Tuning a nanobody against a YtkA-like domain

Our target is a YtkA-like domain-containing protein from Planctomycetes bacterium Poly30, possibly just one domain of it: MLLASGAAWLTGACSDSTDRTQGIRAALRFEPAPHVGTVHCTVALTDASGDLAACTDVELEATMNHAGMVPVFASAHPEGDGVFTSTLEFTMGGDWILFVRGKTDDGRAFETVSDVPGVRHLPKTAAPDSVPAPGPGE

Our starting binder is a nanobody of 118 residues: EVQLVESGGGLVQAGGSLRLSCAASGSTSGSLIMRWYRQAPGKQRELVASIYSNGSTYYVDSVKGRFTISRDNAENTLYLQMNSLKPEDTAVYYCWDLVYRGGSTEYWGQGTQVTVSS

Here is the predicted structure of the unmutated complex.
Amino acid sequence: MLLASGAAWLTGACSDSTDRTQGIRAALRFEPAPHVGTVHCTVALTDASGDLAACTDVELEATMNHAGMVPVFASAHPEGDGVFTSTLEFTMGGDWILFVRGKTDDGRAFETVSDVPGVRHLPKTAAPDSVPAPGPGE
Amino acid sequence: EVQLVESGGGLVQAGGSLRLSCAASGSTSGSLIMRWYRQAPGKQRELVASIYSNGSTYYVDSVKGRFTISRDNAENTLYLQMNSLKPEDTAVYYCWDLVYRGGSTEYWGQGTQVTVSS
Repeated sequence: MLLASGAAWLTGACSDSTDRTQGIRAALRFEPAPHVGTVHCTVALTDASGDLAACTDVELEATMNHAGMVPVFASAHPEGDGVFTSTLEFTMGGDWILFVRGKTDDGRAFETVSDVPGVRHLPKTAAPDSVPAPGPGE
Repeated sequence: EVQLVESGGGLVQAGGSLRLSCAASGSTSGSLIMRWYRQAPGKQRELVASIYSNGSTYYVDSVKGRFTISRDNAENTLYLQMNSLKPEDTAVYYCWDLVYRGGSTEYWGQGTQVTVSS
């Protein structure tokens, strides 16, 4: 029964600022599904507790694993409560890397790095998953 | 595997200049982005400047017009020219490399101290 001791323990030890994320995580959604072209991106920023985090000055930077590609920059528009929207131009299908930068509500700079899963060449009439490696069970 | 080693830090008076270097060694093929970050005393590590594989650059507002990032591909060396230095530029400066090989991997240098006295 040590419910209160955890709070006291946090006051001194968590000030290590070498981590550039500052505990912020970014969750990304794309509409329409990611493809070559212009897509709408929704970004939900959460703190280490998993709660939506109010942030300011939020900017996105996206790039691919190909030399010679021009990075894409976009400002994110706040929608309230740590949710932001933006528009991104995907020039190729494949793996993209997205950086989200901004400031926490107490003014500390943060940056996150996300892989952007599932950026595809144009959507196809894809077979539903075939499943073999029932592996994930998800 | 990539190892990054910074050099060129030191003590300088306000208004002065320094040039930081970052030597990359190991397997550096696949580098997509190189950057400088800095961490001031009591603050978080933050982006300063980026250089991309196409040669374009990005700077945070606080250093635009004073700092220049550049890269020498023949020497595998990243540079940061810092002019018109201010006391608020005092920080440990870190070199960073993003390398893609079947996935992206970030590499960090050990940092070099820059101290700007007023």

The site is mostly a face of strands. On the target, Ile97 and Phe99 offer a hydrophobic patch, surrounded by the acids Glu59, Glu61, Asp95, Glu111 and Asp115 and the bases Arg20 and Arg101. A loop from Met64 to Pro71 runs alongside.

Every structure and outcome here is computed, and none is measured in a laboratory. Numbering runs sequentially along each chain, without an antibody scheme. Mutated residues are always the binder's, and the residues they touch are the target's. Each mutant is compared with the parent, the best design so far.

We begin in CDR2 with S53N/N54G. Ser53 rests on the target's Ala67 and hydrogen-bonds to the Gly68 backbone, while Asn54 lies against Gly68. The mutant scores far below the parent. No reliable complex emerges, so we can only suspect that changing both residues loosens the hold on this loop.

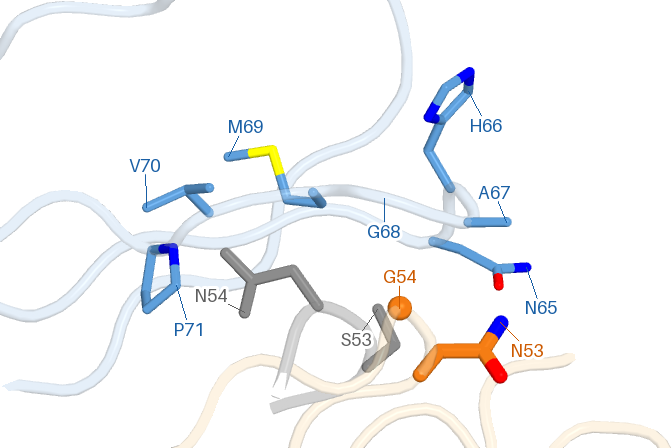
S53N/N54G beside the target's Asn65 to Pro71, with old side chains in gray, new ones in orange and target residues in blue. These views use one predicted model apiece and draw its polar contacts as dashes; some don't hold up in repeat predictions, and the text doesn't count them.

N54L/Y58R replaces the same asparagine, along with a CDR2 tyrosine that leans on the target's Phe73. Predicted binding is much weaker. The binder cannot be placed with confidence, and either mutation could be responsible.

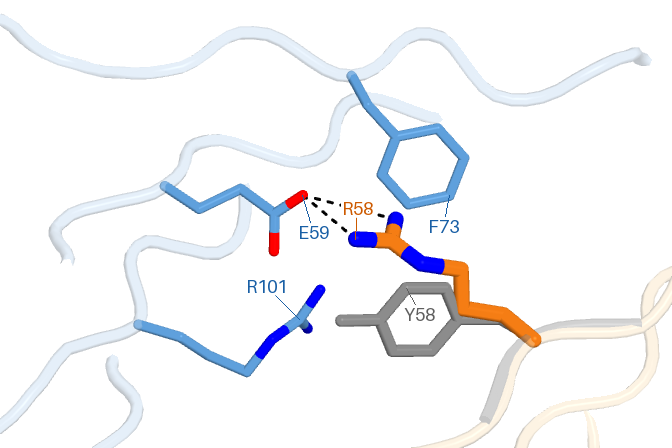
Y58R with the target's Glu59, Phe73 and Arg101.

In I33L/S56G, Ile33 of CDR1 starts out against the target's Thr63 and Phe99, and Ser56 of CDR2 only grazes Pro71. The ranking is about the same, so the parent stays. Leu33 keeps Phe99 but loses Thr63, Gly56 has no lasting partner, and the binder's Tyr100 picks up Asp95. A similar-sized hydrophobic residue at 33 seems tolerable.

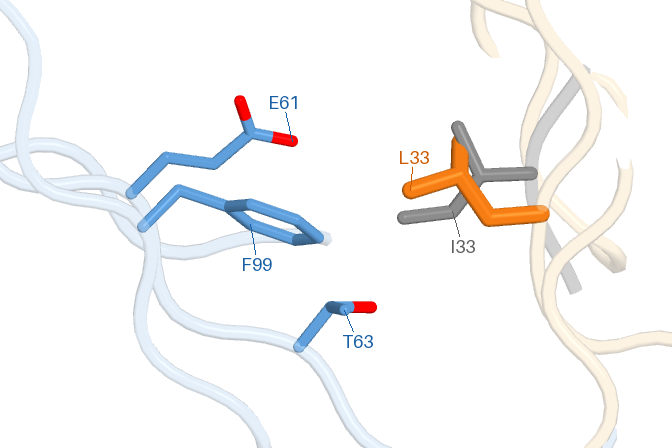
I33L with the target's Glu61, Thr63 and Phe99.

Now take Y52E/S53T. Tyr52 in CDR2 hydrogen-bonds to the target's Glu61 and packs against both it and Pro71, while Ser53 holds the loop. This mutant is expected to be a far weaker binder. It has no dependable pose, but a glutamate facing Glu61 would plausibly be repelled.

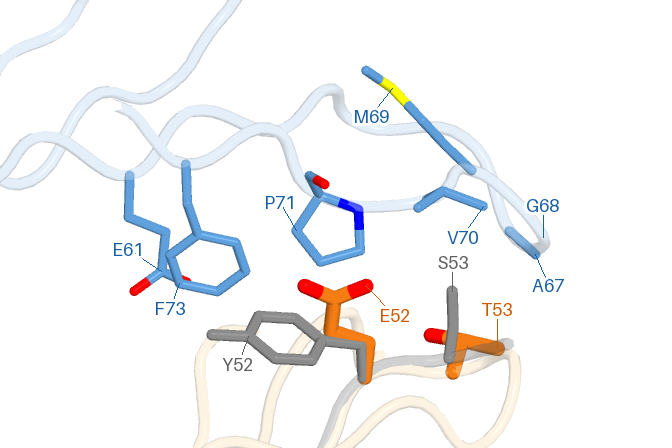
Y52E/S53T, overlaid on the parent's pose, with the target's Glu61, Ala67 to Pro71, and Phe73.

Y52S/L98I pairs that tyrosine with Leu98 of CDR3, which sits on the target's Ile97. It ranks far worse, without a convincing complex. Serine keeps a hydroxyl but probably lacks the reach and surface of the ring, although Ile98 may contribute too.

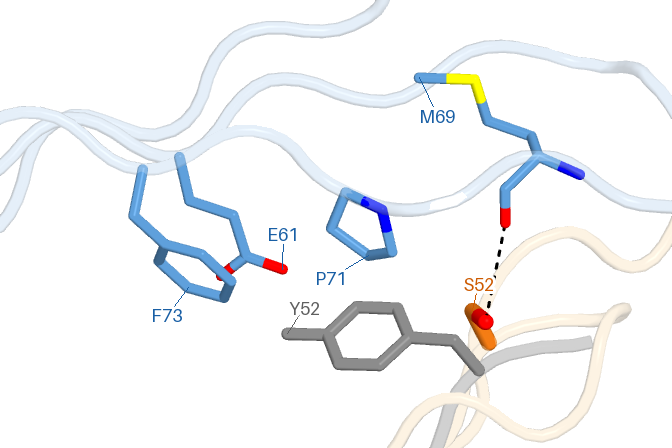
Y52S with the target's Glu61, Met69, Pro71 and Phe73.

I33V/N54G trims two side chains, one touching the target's Thr63 and Phe99, the other Gly68. The pair is expected to reduce affinity. Val33 hardly reaches Phe99, and Gly54 only skims the loop. The binder shifts, bringing its Leu32 onto Met64 and Ile97, while its framework Tyr37 loses Glu111 and Gln44 loses Gln22. The smaller residues may leave too little to hold the original position.

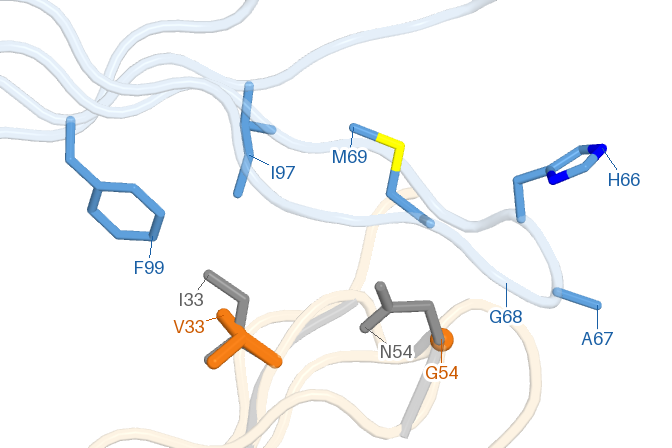
I33V/N54G, with the parent overlaid on the new pose, near the target's His66 to Met69, Ile97 and Phe99.

L32E/R35L lies in CDR1. Leu32 contacts the target's Asn65 and His66. Arg35 forms salt bridges with Glu61 and Glu111 and packs against Phe99, though it sits near the like-charged Arg101. The mutant scores far below the parent and yields no trustworthy pose. Leucine cannot make those salt bridges, and charge at 32 may be an added cost.

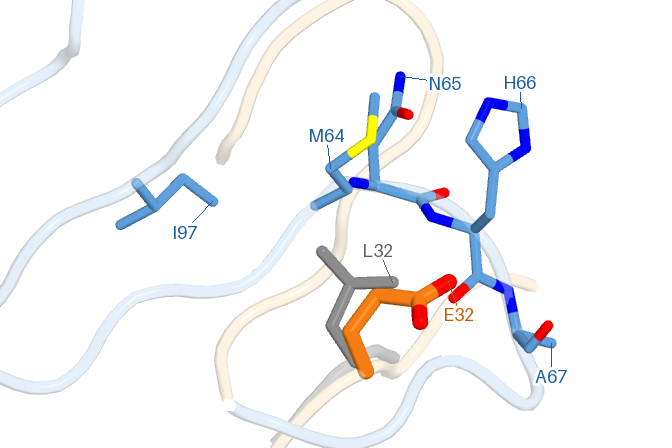
L32E, overlaid on the parent's pose, with the target's Met64 to Ala67 and Ile97.

R35K/N54W keeps a positive charge between the two target glutamates and puts a large ring where Asn54 meets Gly68. Predicted binding is much weaker, and the placement is uncertain. Lysine may span two acids less well than arginine's broad guanidinium group, or tryptophan may crowd the loop.

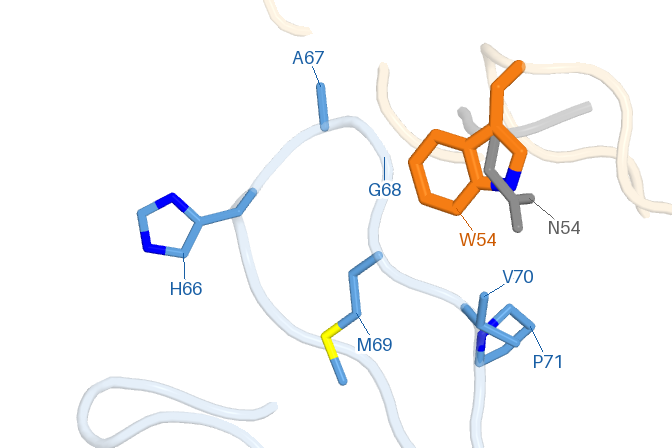
N54W, overlaid on the parent's pose, with the target's His66 to Pro71.

L32V/S104D shortens the leucine on the target's Asn65 and His66 and changes Ser104 of CDR3, which just brushes Ile97 and Asp115. It ranks far worse. There is no reliable structure to inspect, but an aspartate beside Asp115 suggests charge repulsion.

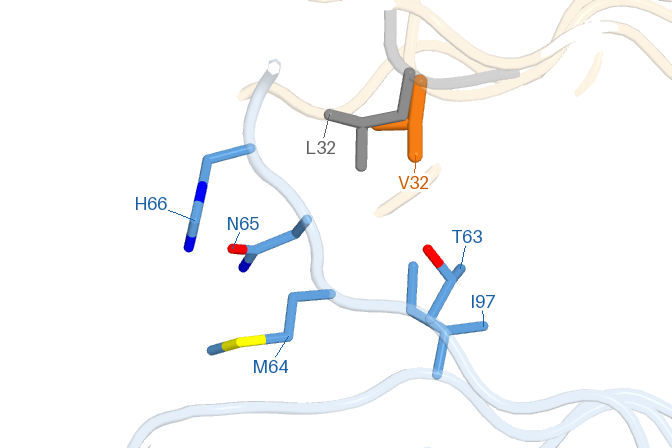
L32V with the target's Thr63 to His66 and Ile97.

L32V/L98M combines the same shortening with a replacement for the leucine on the target's Ile97. This mutant is expected to be a stronger binder, and it becomes the parent. Val32 keeps Asn65, and Met98 covers both Ile97 and Phe99. The binder's Ser53 moves its hydrogen bond from the Gly68 backbone to that of His66, Asn54 gains one to the Met69 backbone, and Tyr100 reaches Asp95. Flexible methionine may fill the hydrophobic patch better, though the credit belongs to the pair. Valine is evidently acceptable here, which casts more suspicion on Asp104 in the previous mutant.

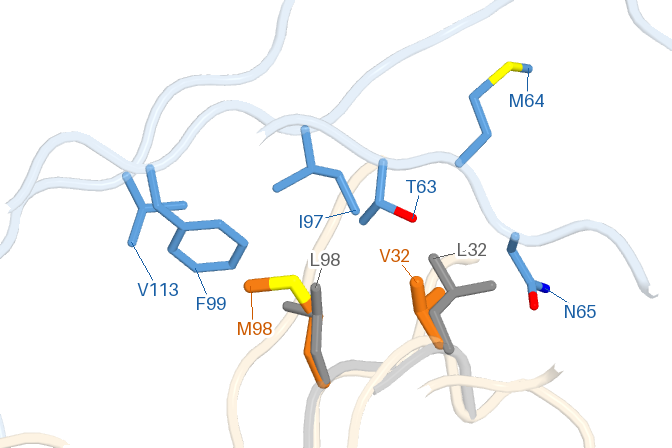
L32V/L98M, with the earlier binder overlaid on the new pose, near the target's Thr63 to Asn65, Ile97, Phe99 and Val113.

On this parent we try S53N/Y58R, where Ser53 bonds to the target's His66 backbone and Tyr58 rests on Phe73. The mutant scores above the parent, and both mutations are carried forward. Asn53 touches the loop only lightly. Arg58 keeps Phe73 and adds a salt bridge to Glu59, despite the nearby Arg101. Elsewhere the binder's Val32 gains Met64 and Gln44 bonds to the Ala109 backbone, while Arg35 leaves Phe99, Leu47 leaves Arg101 and Tyr37 loses its hydrogen bond to Glu111. The new salt bridge may help, but it is not tested alone. Both mutations appeared earlier in poorly ranked mutants that also changed Asn54, which hints that Asn54 matters.

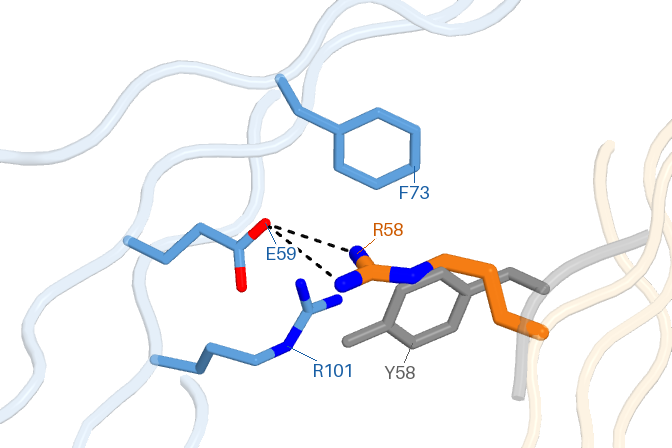
Y58R with the target's Glu59, Phe73 and Arg101.

V32L/N54D restores leucine where Val32 now touches the target's Met64, Asn65 and Ile97, and puts an acid where Asn54 meets Gly68 and Met69. Predicted binding is much weaker. Yet Leu32 keeps the same partners, and Asp54 even adds Val70, so the contacts do not explain the drop. One possibility is that a carboxylate sits badly against the loop's backbone carbonyls.

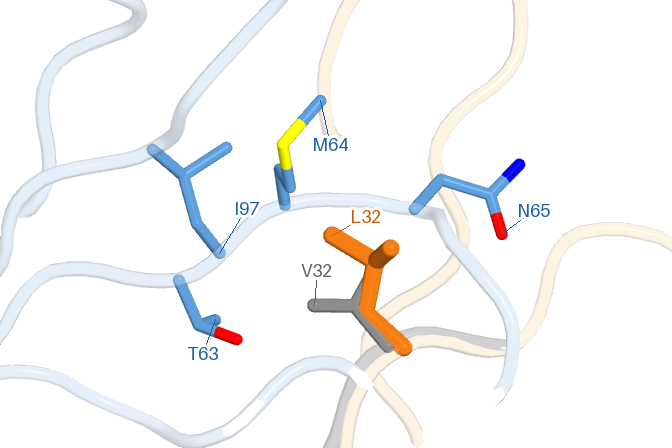
V32L with the target's Thr63 to Asn65 and Ile97.

R35W/S56I brings hydrophobic bulk to the arginine that bridges the target's Glu61 and Glu111, and to the serine grazing Pro71. It is expected to reduce affinity sharply, and no clear pose results. Losing both salt bridges is the likeliest cause, since position 56 has had little contact.

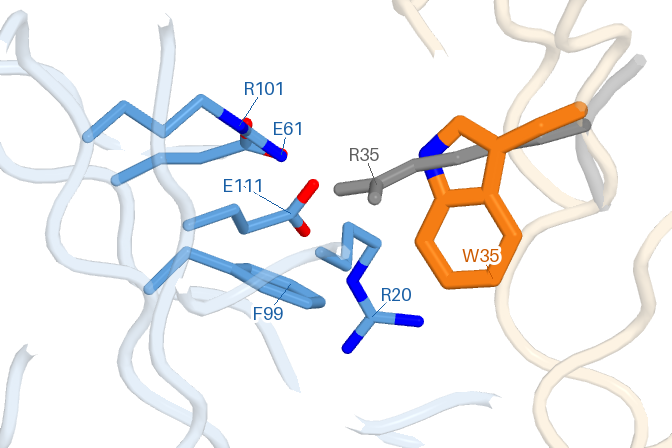
R35W with the target's Arg20, Glu61, Phe99, Arg101 and Glu111.

Y52R/N53K puts positive charges in place of the tyrosine on the target's Glu61 and Pro71 and the asparagine skimming the loop. The mutant ranks far worse. Arg52 does form a salt bridge with Glu61, and Lys53 hydrogen-bonds to Asn65 and packs along the loop. However, the binder's Val32 loses Met64, Ile33 loses Thr63 and Asn54 loses Gly68. The new polar contacts seem to come at the expense of the surrounding fit.

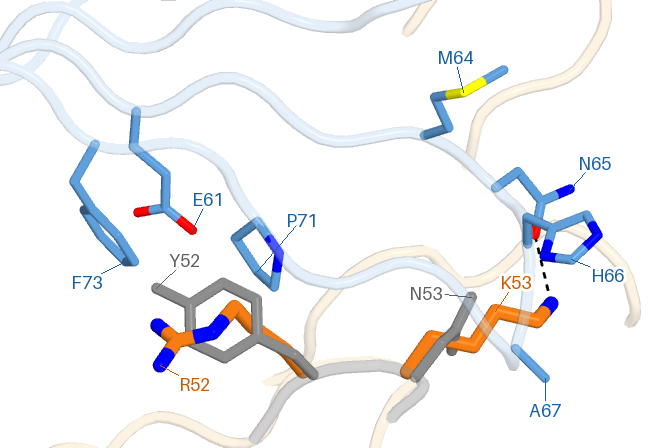
Y52R/N53K with the target's Glu61, Met64 to Ala67, Pro71 and Phe73.

Y52F/N53Q alters the same two residues more gently, removing the hydroxyl that bonds to the target's Glu61 and lengthening the amide beside the loop. It scores below the parent. Phe52 packs against Glu61, Pro71 and Phe73, and Gln53 hydrogen-bonds to Asn65 and the His66 backbone. These gains apparently fail to repay the lost bond to Glu61, though glutamine could carry its own cost.

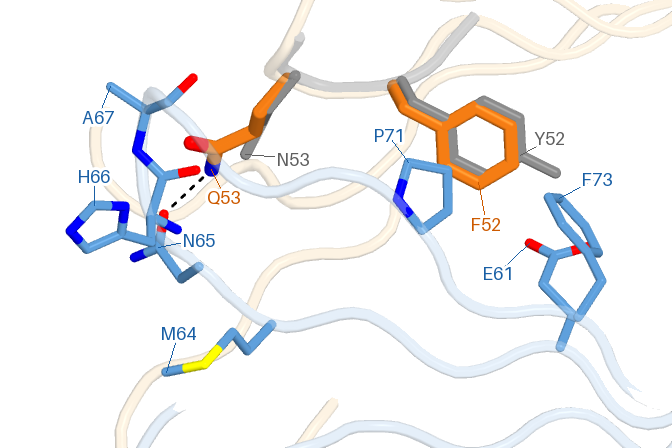
Y52F/N53Q with the target's Glu61, Met64 to Ala67, Pro71 and Phe73.

G30K/R58Y changes a CDR1 glycine that scarcely meets the target's Asn65, and reverts the arginine on Glu59 and Phe73. Predicted binding is essentially unchanged, and we keep the parent. Lys30 finds no stable partner, and Tyr58 retains only Phe73. The binder's Arg35 regains Phe99 and Tyr37 regains Glu111, while the Val32 contact with Met64 and the Gln44 bond to Ala109 disappear. These look like comparable arrangements, so the Glu59 salt bridge seems optional.

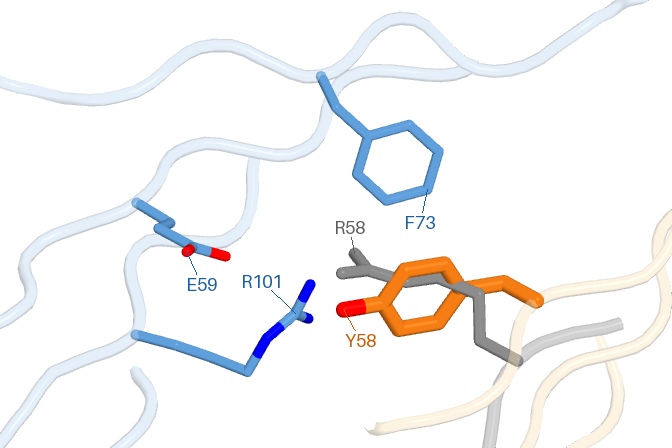
R58Y with the target's Glu59, Phe73 and Arg101.

Y52F/S104E removes the hydroxyl facing the target's Glu61 and replaces Ser104, which in this parent packs against Ile97 and hydrogen-bonds to Asp115 through both side chain and backbone. The mutant is expected to be a far weaker binder, with no credible pose. Phe52 allowed a defined complex before, so an acid facing Asp115 is again the main suspect.

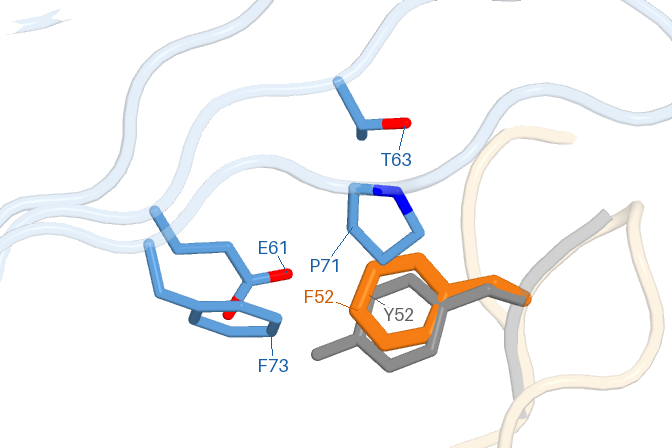
Y52F, overlaid on the parent's pose, with the target's Glu61, Thr63, Pro71 and Phe73.

N54P/S104P puts prolines in place of the asparagine on the target's Gly68 and Met69 and the serine bonded to Asp115. It ranks worse. Pro54 keeps both neighbors, Pro104 packs against Ile97, Val113 and Asp115, and the binder's Tyr100 now bonds to Asp115. Proline has neither a hydroxyl nor a backbone NH to donate, so losing the serine's bonds may explain the result, as may stiffening either loop.

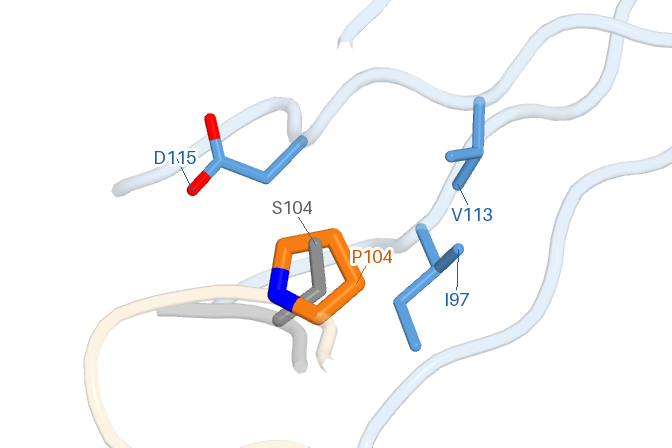
S104P with the target's Ile97, Val113 and Asp115.

The best design overall carries L32V/S53N/Y58R/L98M. It ranks far better than the start, and its interface is predicted with confidence: EVQLVESGGGLVQAGGSLRLSCAASGSTSGSVIMRWYRQAPGKQRELVASIYNNGSTRYVDSVKGRFTISRDNAENTLYLQMNSLKPEDTAVYYCWDMVYRGGSTEYWGQGTQVTVSS

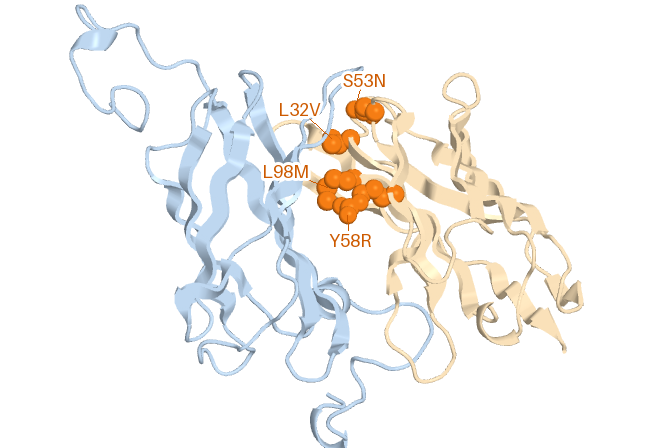
The whole final complex, with the target in pale blue, the binder in pale orange and side chains that differ from the start as orange spheres.

So what does this target want? Because the mutations came in pairs, preferences at single positions remain inferences. The predictions favor hydrophobic cover for the target's Ile97 and Phe99, supplied by valine at binder position 32, isoleucine or leucine at 33 and methionine at 98, together with the unchanged Trp96 and Tyr100. For the target's acids, they favor Arg35 between Glu61 and Glu111, Tyr52 with both ring and hydroxyl at Glu61, and a small, neutral hydrogen-bond donor, Ser104, at Asp115.

Along the target's loop, they favor asparagine at binder position 54 and a modest polar residue, asparagine or serine, at 53. Position 58 accepts arginine or tyrosine against Phe73, and 30 and 56 contribute little contact. The binder's Tyr37, Glu106 and Trp108 surround the target's Arg20, but were never varied.

The predictions argue against acids at binder positions 52, 54 and 104, against replacing Arg35, Tyr52 or Asn54, and against trusting a new salt bridge or hydrogen bond without checking what it displaces.